# Minibinder design notes: acyl dehydratase

The target is an acyl dehydratase, and the sequence shown may be one domain of it.

Target sequence: MSAPLEDLLKMTPEEIQSHNERPTADELRNKTQTYYEDVNVGDELPKYVYNQTPTHLFRWSAAIENFHRIHYDLDFGMNHDKNPSILVHGSWKQSVVPQYLKDFTLPKGWPWKASFEHRAMLVPGDTLIVWAIVTNKYEKGGMGFIEVDLGMKTQDGVESMPGSATVVLPLKGGIDIPYPFVAPKD

Starting binder, 65 residues: MKLSEFNSKNPDIFVVVEELEDMDFVSVNFVDKSGRERVTYMFGKDPDKSLEELAEEAIEEYLAR

A model of the two together, with the target as the first chain:
Amino acid sequence: MSAPLEDLLKMTPEEIQSHNERPTADELRNKTQTYYEDVNVGDELPKYVYNQTPTHLFRWSAAIENFHRIHYDLDFGMNHDKNPSILVHGSWKQSVVPQYLKDFTLPKGWPWKASFEHRAMLVPGDTLIVWAIVTNKYEKGGMGFIEVDLGMKTQDGVESMPGSATVVLPLKGGIDIPYPFVAPKD
Amino acid sequence: MKLSEFNSKNPDIFVVVEELEDMDFVSVNFVDKSGRERVTYMFGKDPDKSLEELAEEAIEEYLAR
């Protein structure tokens, strides 16, 4: 049972970390399928907790070959660009969303689409909570569609990445979701 | 709206389209003049839609905000 987001936001950073629900690779490989019928509006998805450090930022810059000084040069970030510190990459936040959604849908479901804003700067030392709440569900073309609001809040409740997404889940006893996914026509 | 028309009318916003092969997604990012990402749209792979069509869809959603 995933602890409510509002309860996590009352905890210390250390306590929030103990509620991290990011699965291991083995847990994903052995995951039981969530079916459309198992999901209710108002359900909270698992909470993924991340703690970013300057080393994580360096690793990400190197991996994507983005060497903008705001991600590693404290003096430049603070004194030239007037940022509160070096900054977590928006591209890293973008990489988290599809994994988060895909994990929910595995093994037989599929994330269809998402959108989000980049609203607040995130810095090393922040405790980051990825969250989603089911807002709507509907069936179409023999498949189950789940809509969610989602985001990435800091330990202080600051929403850095407000957004929404739609994922596709199989119906119990229903058809397999096709791969590659093609949305049903109206 | 086509990307070229959007760019002509909105010189302060850059639209960046990227295929995320590892995740089977296409990302369409709206980036301001300072280089900061402001809004991201992600679409699952669709063999019936081109990158241009997805960019146009994202532009329509962006303008409807």

No laboratory measurements stand behind this page: the structures, the interface contacts and every effect on binding are computational predictions.

## Arginine 38 to tyrosine

This variant changes one strand residue, and it ranks level with the running best, which here is the starting design. Arg38 pairs backbone to backbone with the target's His118, and Tyr38 keeps that pairing. Neither side chain makes a notable contact of its own, which probably explains why swapping a charged group for an aromatic one matters so little. The mutation is not carried forward.

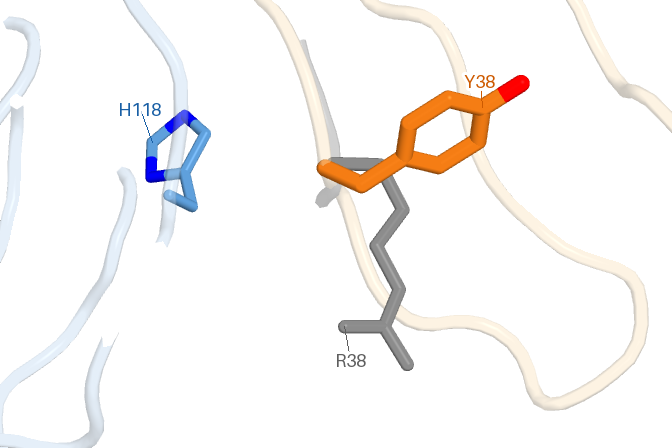
Arginine 38 to tyrosine beside the target's His118, with the old side chain in gray, the new one in orange and the target in blue. These views use one predicted model apiece and draw its polar contacts as dashes; a bond that most other predictions lack is treated as absent in the text.

## Phenylalanine 25 to glutamine, with arginine 38 to serine

Together these two strand mutations rank worse than the running best, so neither is kept. Phe25 lies against the target's Pro98 and Pro111; Gln25 holds on to Pro98 only. Ser38 retains the backbone pairing with His118, and the binder's Glu57 gains a salt bridge with the target's Lys113, which does not rescue the result. A likely factor is the polar glutamine replacing an aromatic ring among prolines, though the pair is not separated here.

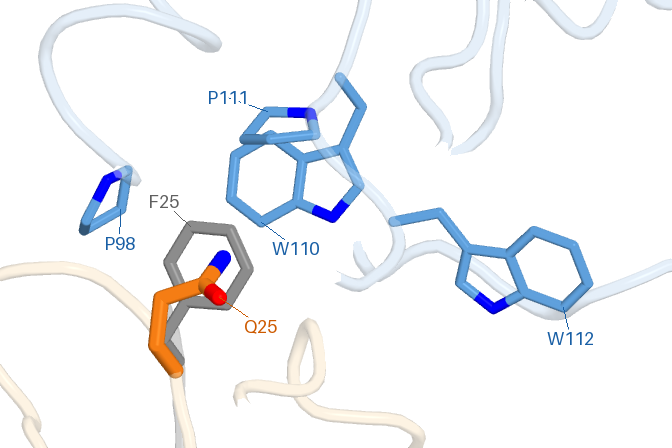
Phenylalanine 25 to glutamine near the target's Pro98, Trp110, Pro111 and Trp112.

## Asparagine 29 to serine

The predicted effect of this strand mutation is neutral, and the running best stays as it is. Asn29 hydrogen-bonds to the target's Gln94, and the shorter Ser29 does too. Elsewhere, Glu37 loses its hydrogen bond to Gln94 and Thr40 loses one to His118. Both residues are small and polar, which may be why the exchange is tolerated; the two lost bonds evidently carry little weight in the ranking.

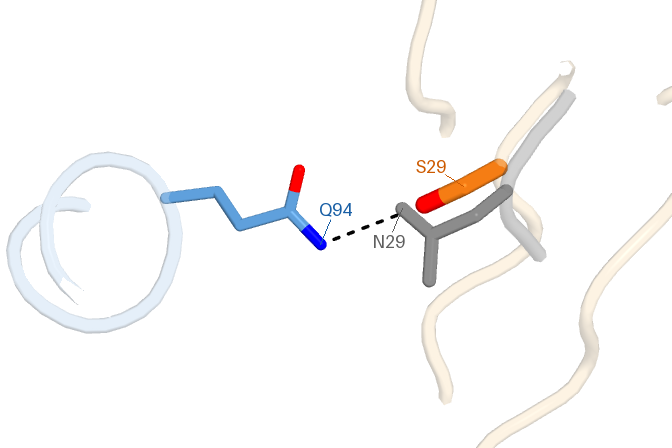
Asparagine 29 to serine, facing the target's Gln94.

## Valine 39 to glutamate

The predicted effect is negative, and Val39 stays. In the running best this strand residue only grazes the target's Phe116, Glu117 and His118. Glu39 settles more firmly against Glu117, but extra contact is not extra affinity in this prediction: the mutation sets one negative charge beside another, and repulsion between them is the probable cost.

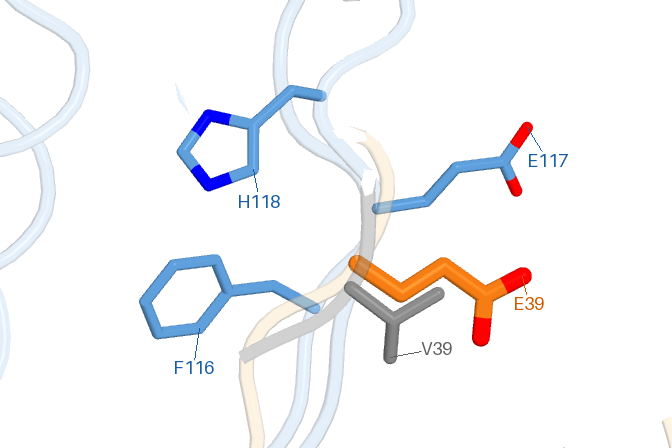
Valine 39 to glutamate near the target's Phe116, Glu117 and His118.

## Serine 27 to glycine, with phenylalanine 43 to tryptophan

Nothing much changes in the ranking with this pair of strand mutations, and neither is adopted. Ser27 has only a marginal contact with the target's Gln94, and Gly27 has no steady one. Phe43 skims Trp112 and Lys113, while the larger Trp43 rests properly on Lys113. A small gain at one position may offset a small loss at the other, but the variant cannot show that.

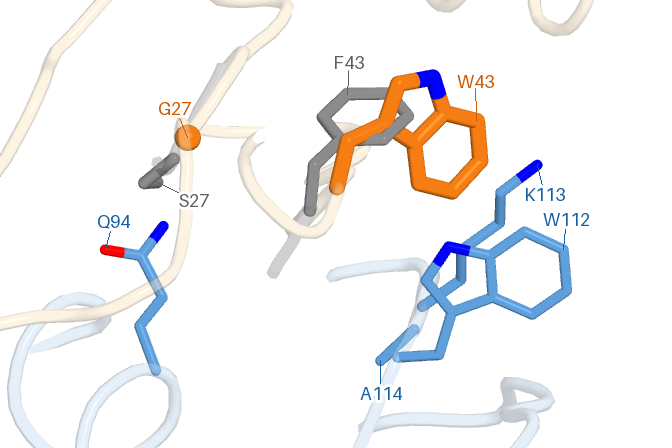
Serine 27 to glycine and phenylalanine 43 to tryptophan, with the target's Gln94, Trp112, Lys113 and Ala114.

## Phenylalanine 25 to valine, with arginine 38 to alanine

This double variant ranks worse, and the running best is unchanged. Val25 still touches the target's Pro98 but no longer reaches Pro111, as Phe25 does. Ala38 keeps the backbone pairing with His118 and adds a side-chain contact there. Meanwhile Glu37 loses both its hydrogen bond to Gln94 and its contact with His118, and Val39 moves against Glu117. The smaller side chain at 25 may contribute, but the two mutations arrive together.

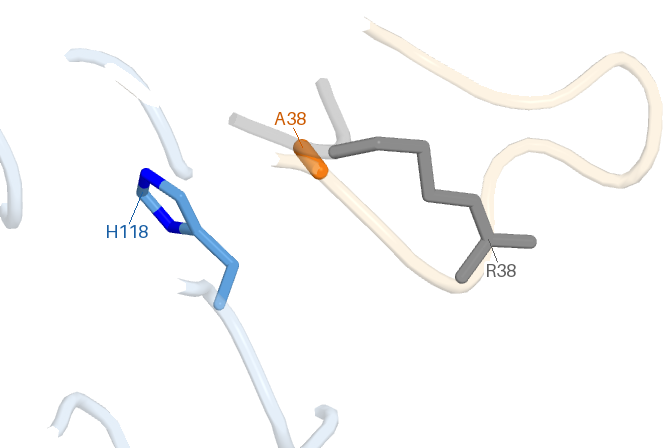
Arginine 38 to alanine beside the target's His118.

## Arginine 38 to tyrosine, with aspartate 48 to serine

The pair ranks about the same as the running best and is not carried forward. Tyr38 preserves the backbone pairing with the target's His118. Asp48, in a loop, lies at the rim with only a slight contact to Val182, and Ser48 has the same. With so little contact altered at either site, a flat result is unsurprising.

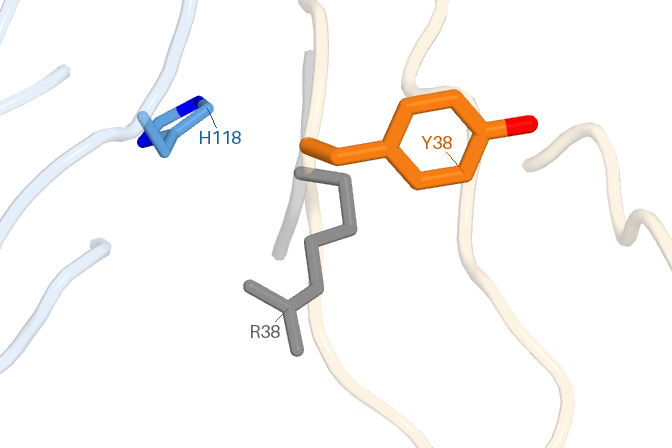
Arginine 38 to tyrosine, from the double variant, beside the target's His118.

## Methionine 23 to glutamine, with threonine 40 to arginine

The predicted effect is strongly negative: this variant ranks far worse, and both mutations are dropped. Met23, in a loop, covers the target's Ser95 and Pro98; Gln23 keeps only Pro98. On the strand, Thr40 pairs with Phe116 through its backbone and hydrogen-bonds to His118. Arg40 keeps the pairing but trades the His118 bond for one to Gln94.

The variant also gains contacts, including a salt bridge from Glu57 to Lys113, so a contact count would mislead. One plausible cost is placing a large, charged side chain where a small one sits, but the share of each mutation is unknown.

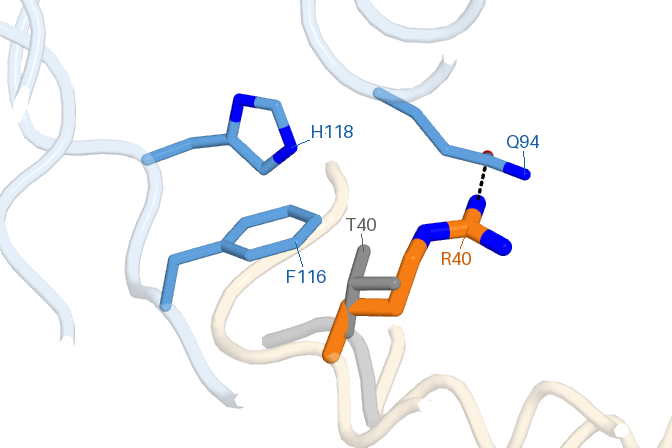
Threonine 40 to arginine among the target's Gln94, Phe116 and His118.

## Methionine 23 to aspartate, with phenylalanine 25 to isoleucine

This variant ranks about level, and the running best stays. Met23 gives up its contacts with the target's Ser95 and Pro98, and Asp23 forms a salt bridge with Lys102 instead. Ile25 keeps just a light touch on Pro98, and Glu37 loses its hydrogen bond to Gln94. The new pairing of opposite charges may compensate for the lost nonpolar contact.

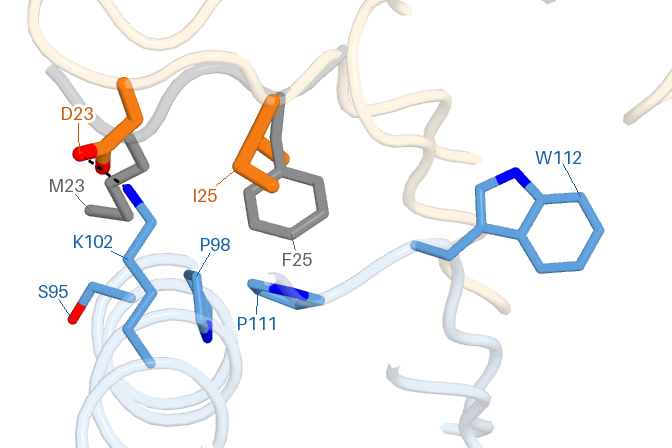
Methionine 23 to aspartate and phenylalanine 25 to isoleucine, with the target's Ser95, Pro98, Lys102, Pro111 and Trp112.

## Phenylalanine 25 to valine, with glutamate 37 to isoleucine

The predicted effect of this pair is close to nil, and neither mutation is kept. Val25 makes only a faint contact with the target's Pro98. In the neighboring loop, Ile37 still sits against His118 but cannot make the side-chain hydrogen bond to Gln94 that Glu37 has. Nonpolar contact with His118 may partly stand in for it. Valine 25 appears in a worse-ranked variant above, so its effect seems to depend on its partners.

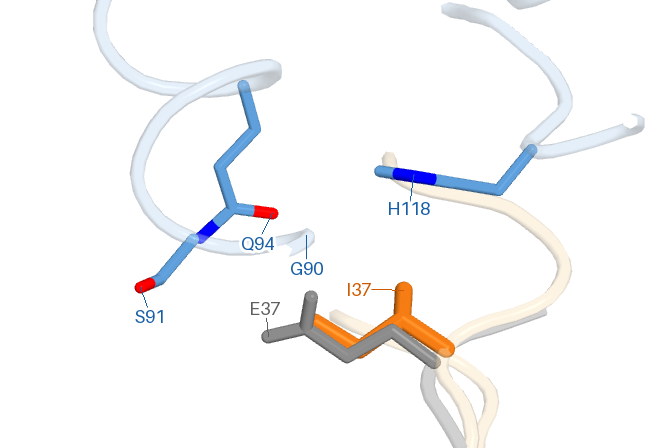
Glutamate 37 to isoleucine near the target's Gly90, Ser91, Gln94 and His118.

## Aspartate 22 to glutamate, with lysine 45 to glutamate

This variant ranks better, and both loop mutations enter the running best. Asp22 has no steady contact with the target; the longer Glu22 comes within light reach of Lys102. Lys45 brushes Phe181, and Glu45 brushes both Pro180 and Phe181. Attraction between Glu22 and Lys102 may help, but the contacts are too slight to explain the gain fully, and the two mutations are not tested apart.

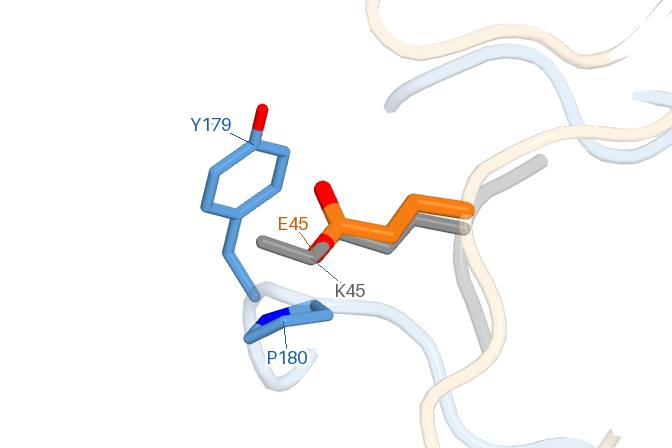
Lysine 45 to glutamate near the target's Tyr179 and Pro180.

## Methionine 23 to phenylalanine

Ranking about the same, this variant leaves the running best in place. Met23 touches the target's Ser95 and Pro98, and its backbone hydrogen-bonds to Lys102. Phe23 keeps both side-chain contacts and adds Gln99, but the backbone bond disappears. The extra nonpolar surface may simply balance that loss.

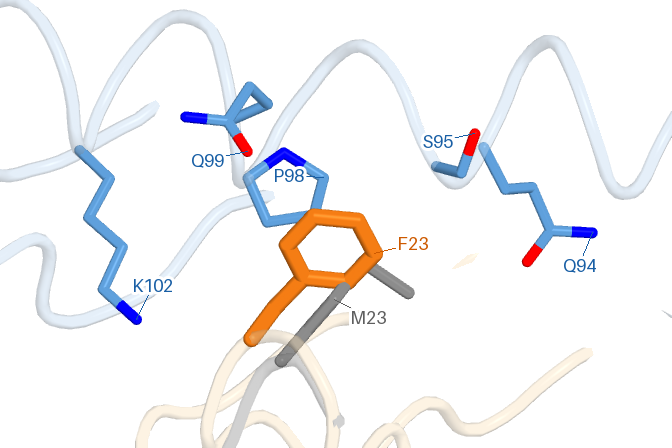
Methionine 23 to phenylalanine, with the target's Gln94, Ser95, Pro98, Gln99 and Lys102.

## Glutamate 37 to phenylalanine, with glutamate 45 to aspartate

The predicted effect is negative, and the running best keeps both glutamates. Phe37 loses the hydrogen bond to the target's Gln94 and only grazes His118, where Glu37 sits firmly. Asp45 has the same faint contacts with Pro180 and Phe181 as Glu45, and Met23 loses its backbone bond to Lys102. The loss of polar contact at 37 is a reasonable suspect, though the shorter acid at 45 is not cleared.

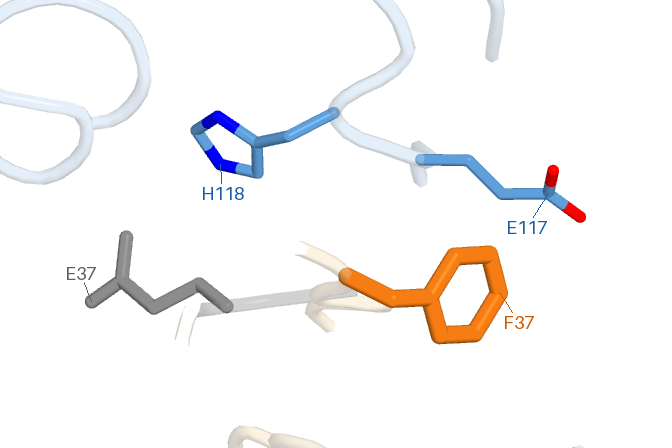
Glutamate 37 to phenylalanine near the target's Glu117 and His118, with the old binder laid onto the new pose.

## Glycine 44 to alanine

This single mutation ranks better and joins the running best. Gly44 pairs backbone to backbone with the target's Trp112 on the strand. Ala44 keeps that pairing and adds side-chain contact with the same tryptophan. Phe25 also reaches Lys102 and Glu57 gains a salt bridge with Lys113, while Met42 loses its contact with Gln94. A small nonpolar methyl group against an aromatic residue probably accounts for part of the gain.

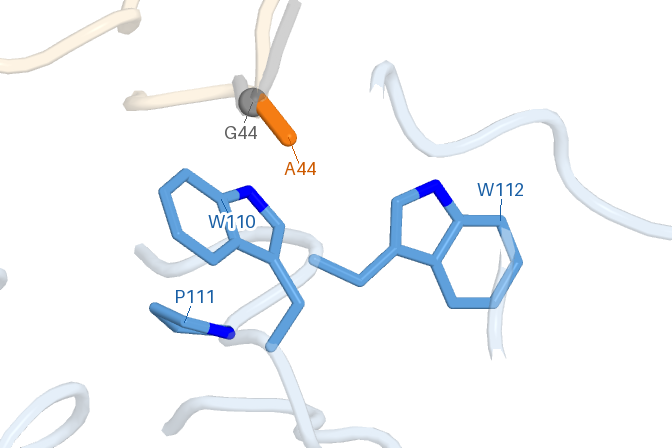
Glycine 44 to alanine beside the target's Trp110, Pro111 and Trp112.

## Aspartate 24 to glutamate, with methionine 42 to leucine

The predicted effect is positive, and both strand mutations become part of the running best. Asp24 touches the target's Trp110 and hydrogen-bonds to Tyr179; Glu24 keeps both and also lies against Tyr179. Leu42 retains Pro98 and the backbone pairing with Ala114, exchanging Phe116 for Val97. Ser27 gains a hydrogen bond to Gln94. Glutamate's extra length and leucine's fully nonpolar side chain both plausibly suit their sites, but credit cannot be divided.

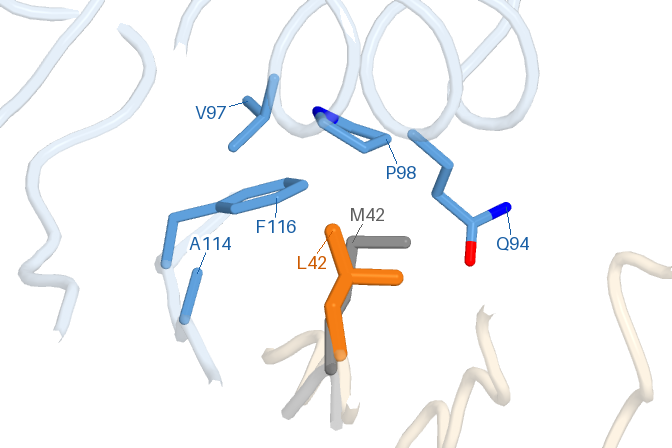
Methionine 42 to leucine among the target's Gln94, Val97, Pro98, Ala114 and Phe116.

## Phenylalanine 25 to methionine, with leucine 42 to aspartate

This variant ranks worse, and neither mutation is kept. The predicted pose shifts. Phe25 spans the target's Pro98, Lys102, Trp110 and Pro111, whereas Met25 retains only Pro98. Asp42 loses Val97, Pro98 and the backbone pairing with Ala114. Hydrogen bonds from Ser27 and Asn29 to Gln94 also go, and a new salt bridge from Arg36 to Glu117 does not make up for them. A charged group replacing leucine in a nonpolar patch is a likely contributor.

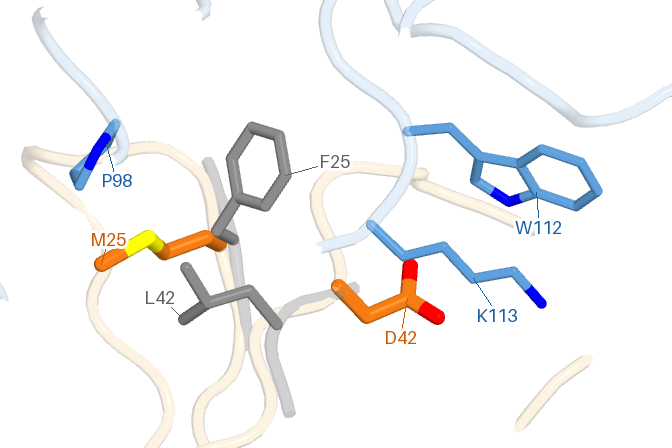
Phenylalanine 25 to methionine and leucine 42 to aspartate near the target's Pro98, Trp112 and Lys113, with the old binder laid onto the new pose.

## The final design

The best design overall carries glutamate at 22, 24 and 45, leucine at 42 and alanine at 44. It ranks far better than the start, with a confidently predicted interface.

Final binder: MKLSEFNSKNPDIFVVVEELEEMEFVSVNFVDKSGRERVTYLFAEDPDKSLEELAEEAIEEYLAR

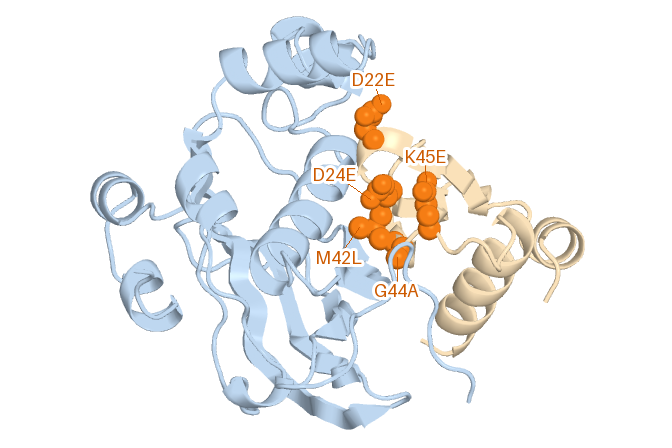
The whole final complex, target in pale blue and binder in pale orange, with the side chains that differ from the start as orange spheres.

## What this target wants from a binder

The predictions favor a binder strand that pairs with the target's 112–118 stretch, through positions 38, 40, 42 and 44. Position 38 tolerates tyrosine, since its backbone does the work. Position 44 gains from a small nonpolar side chain, the clearest single lesson here. Position 42 appears to want a nonpolar one against Val97 and Pro98; aspartate there coincides with a shifted pose.

Phe25 has the broadest contacts in the final design. Its replacements rank level at best, always alongside another mutation, so keeping the aromatic ring is the safer choice. Position 23 accepts phenylalanine and, in one pair, aspartate facing Lys102. Small polar residues at 27 and 29 suit Gln94, and glutamate at 24 suits Trp110 and Tyr179.

Charge needs matching to place. Acids look reasonable near Lys102 and Lys113, but not at position 39, next to Glu117, where Arg65 already forms a salt bridge. Arginine at 40 and phenylalanine at 37 are best avoided, with the caution that each was tried only alongside another mutation.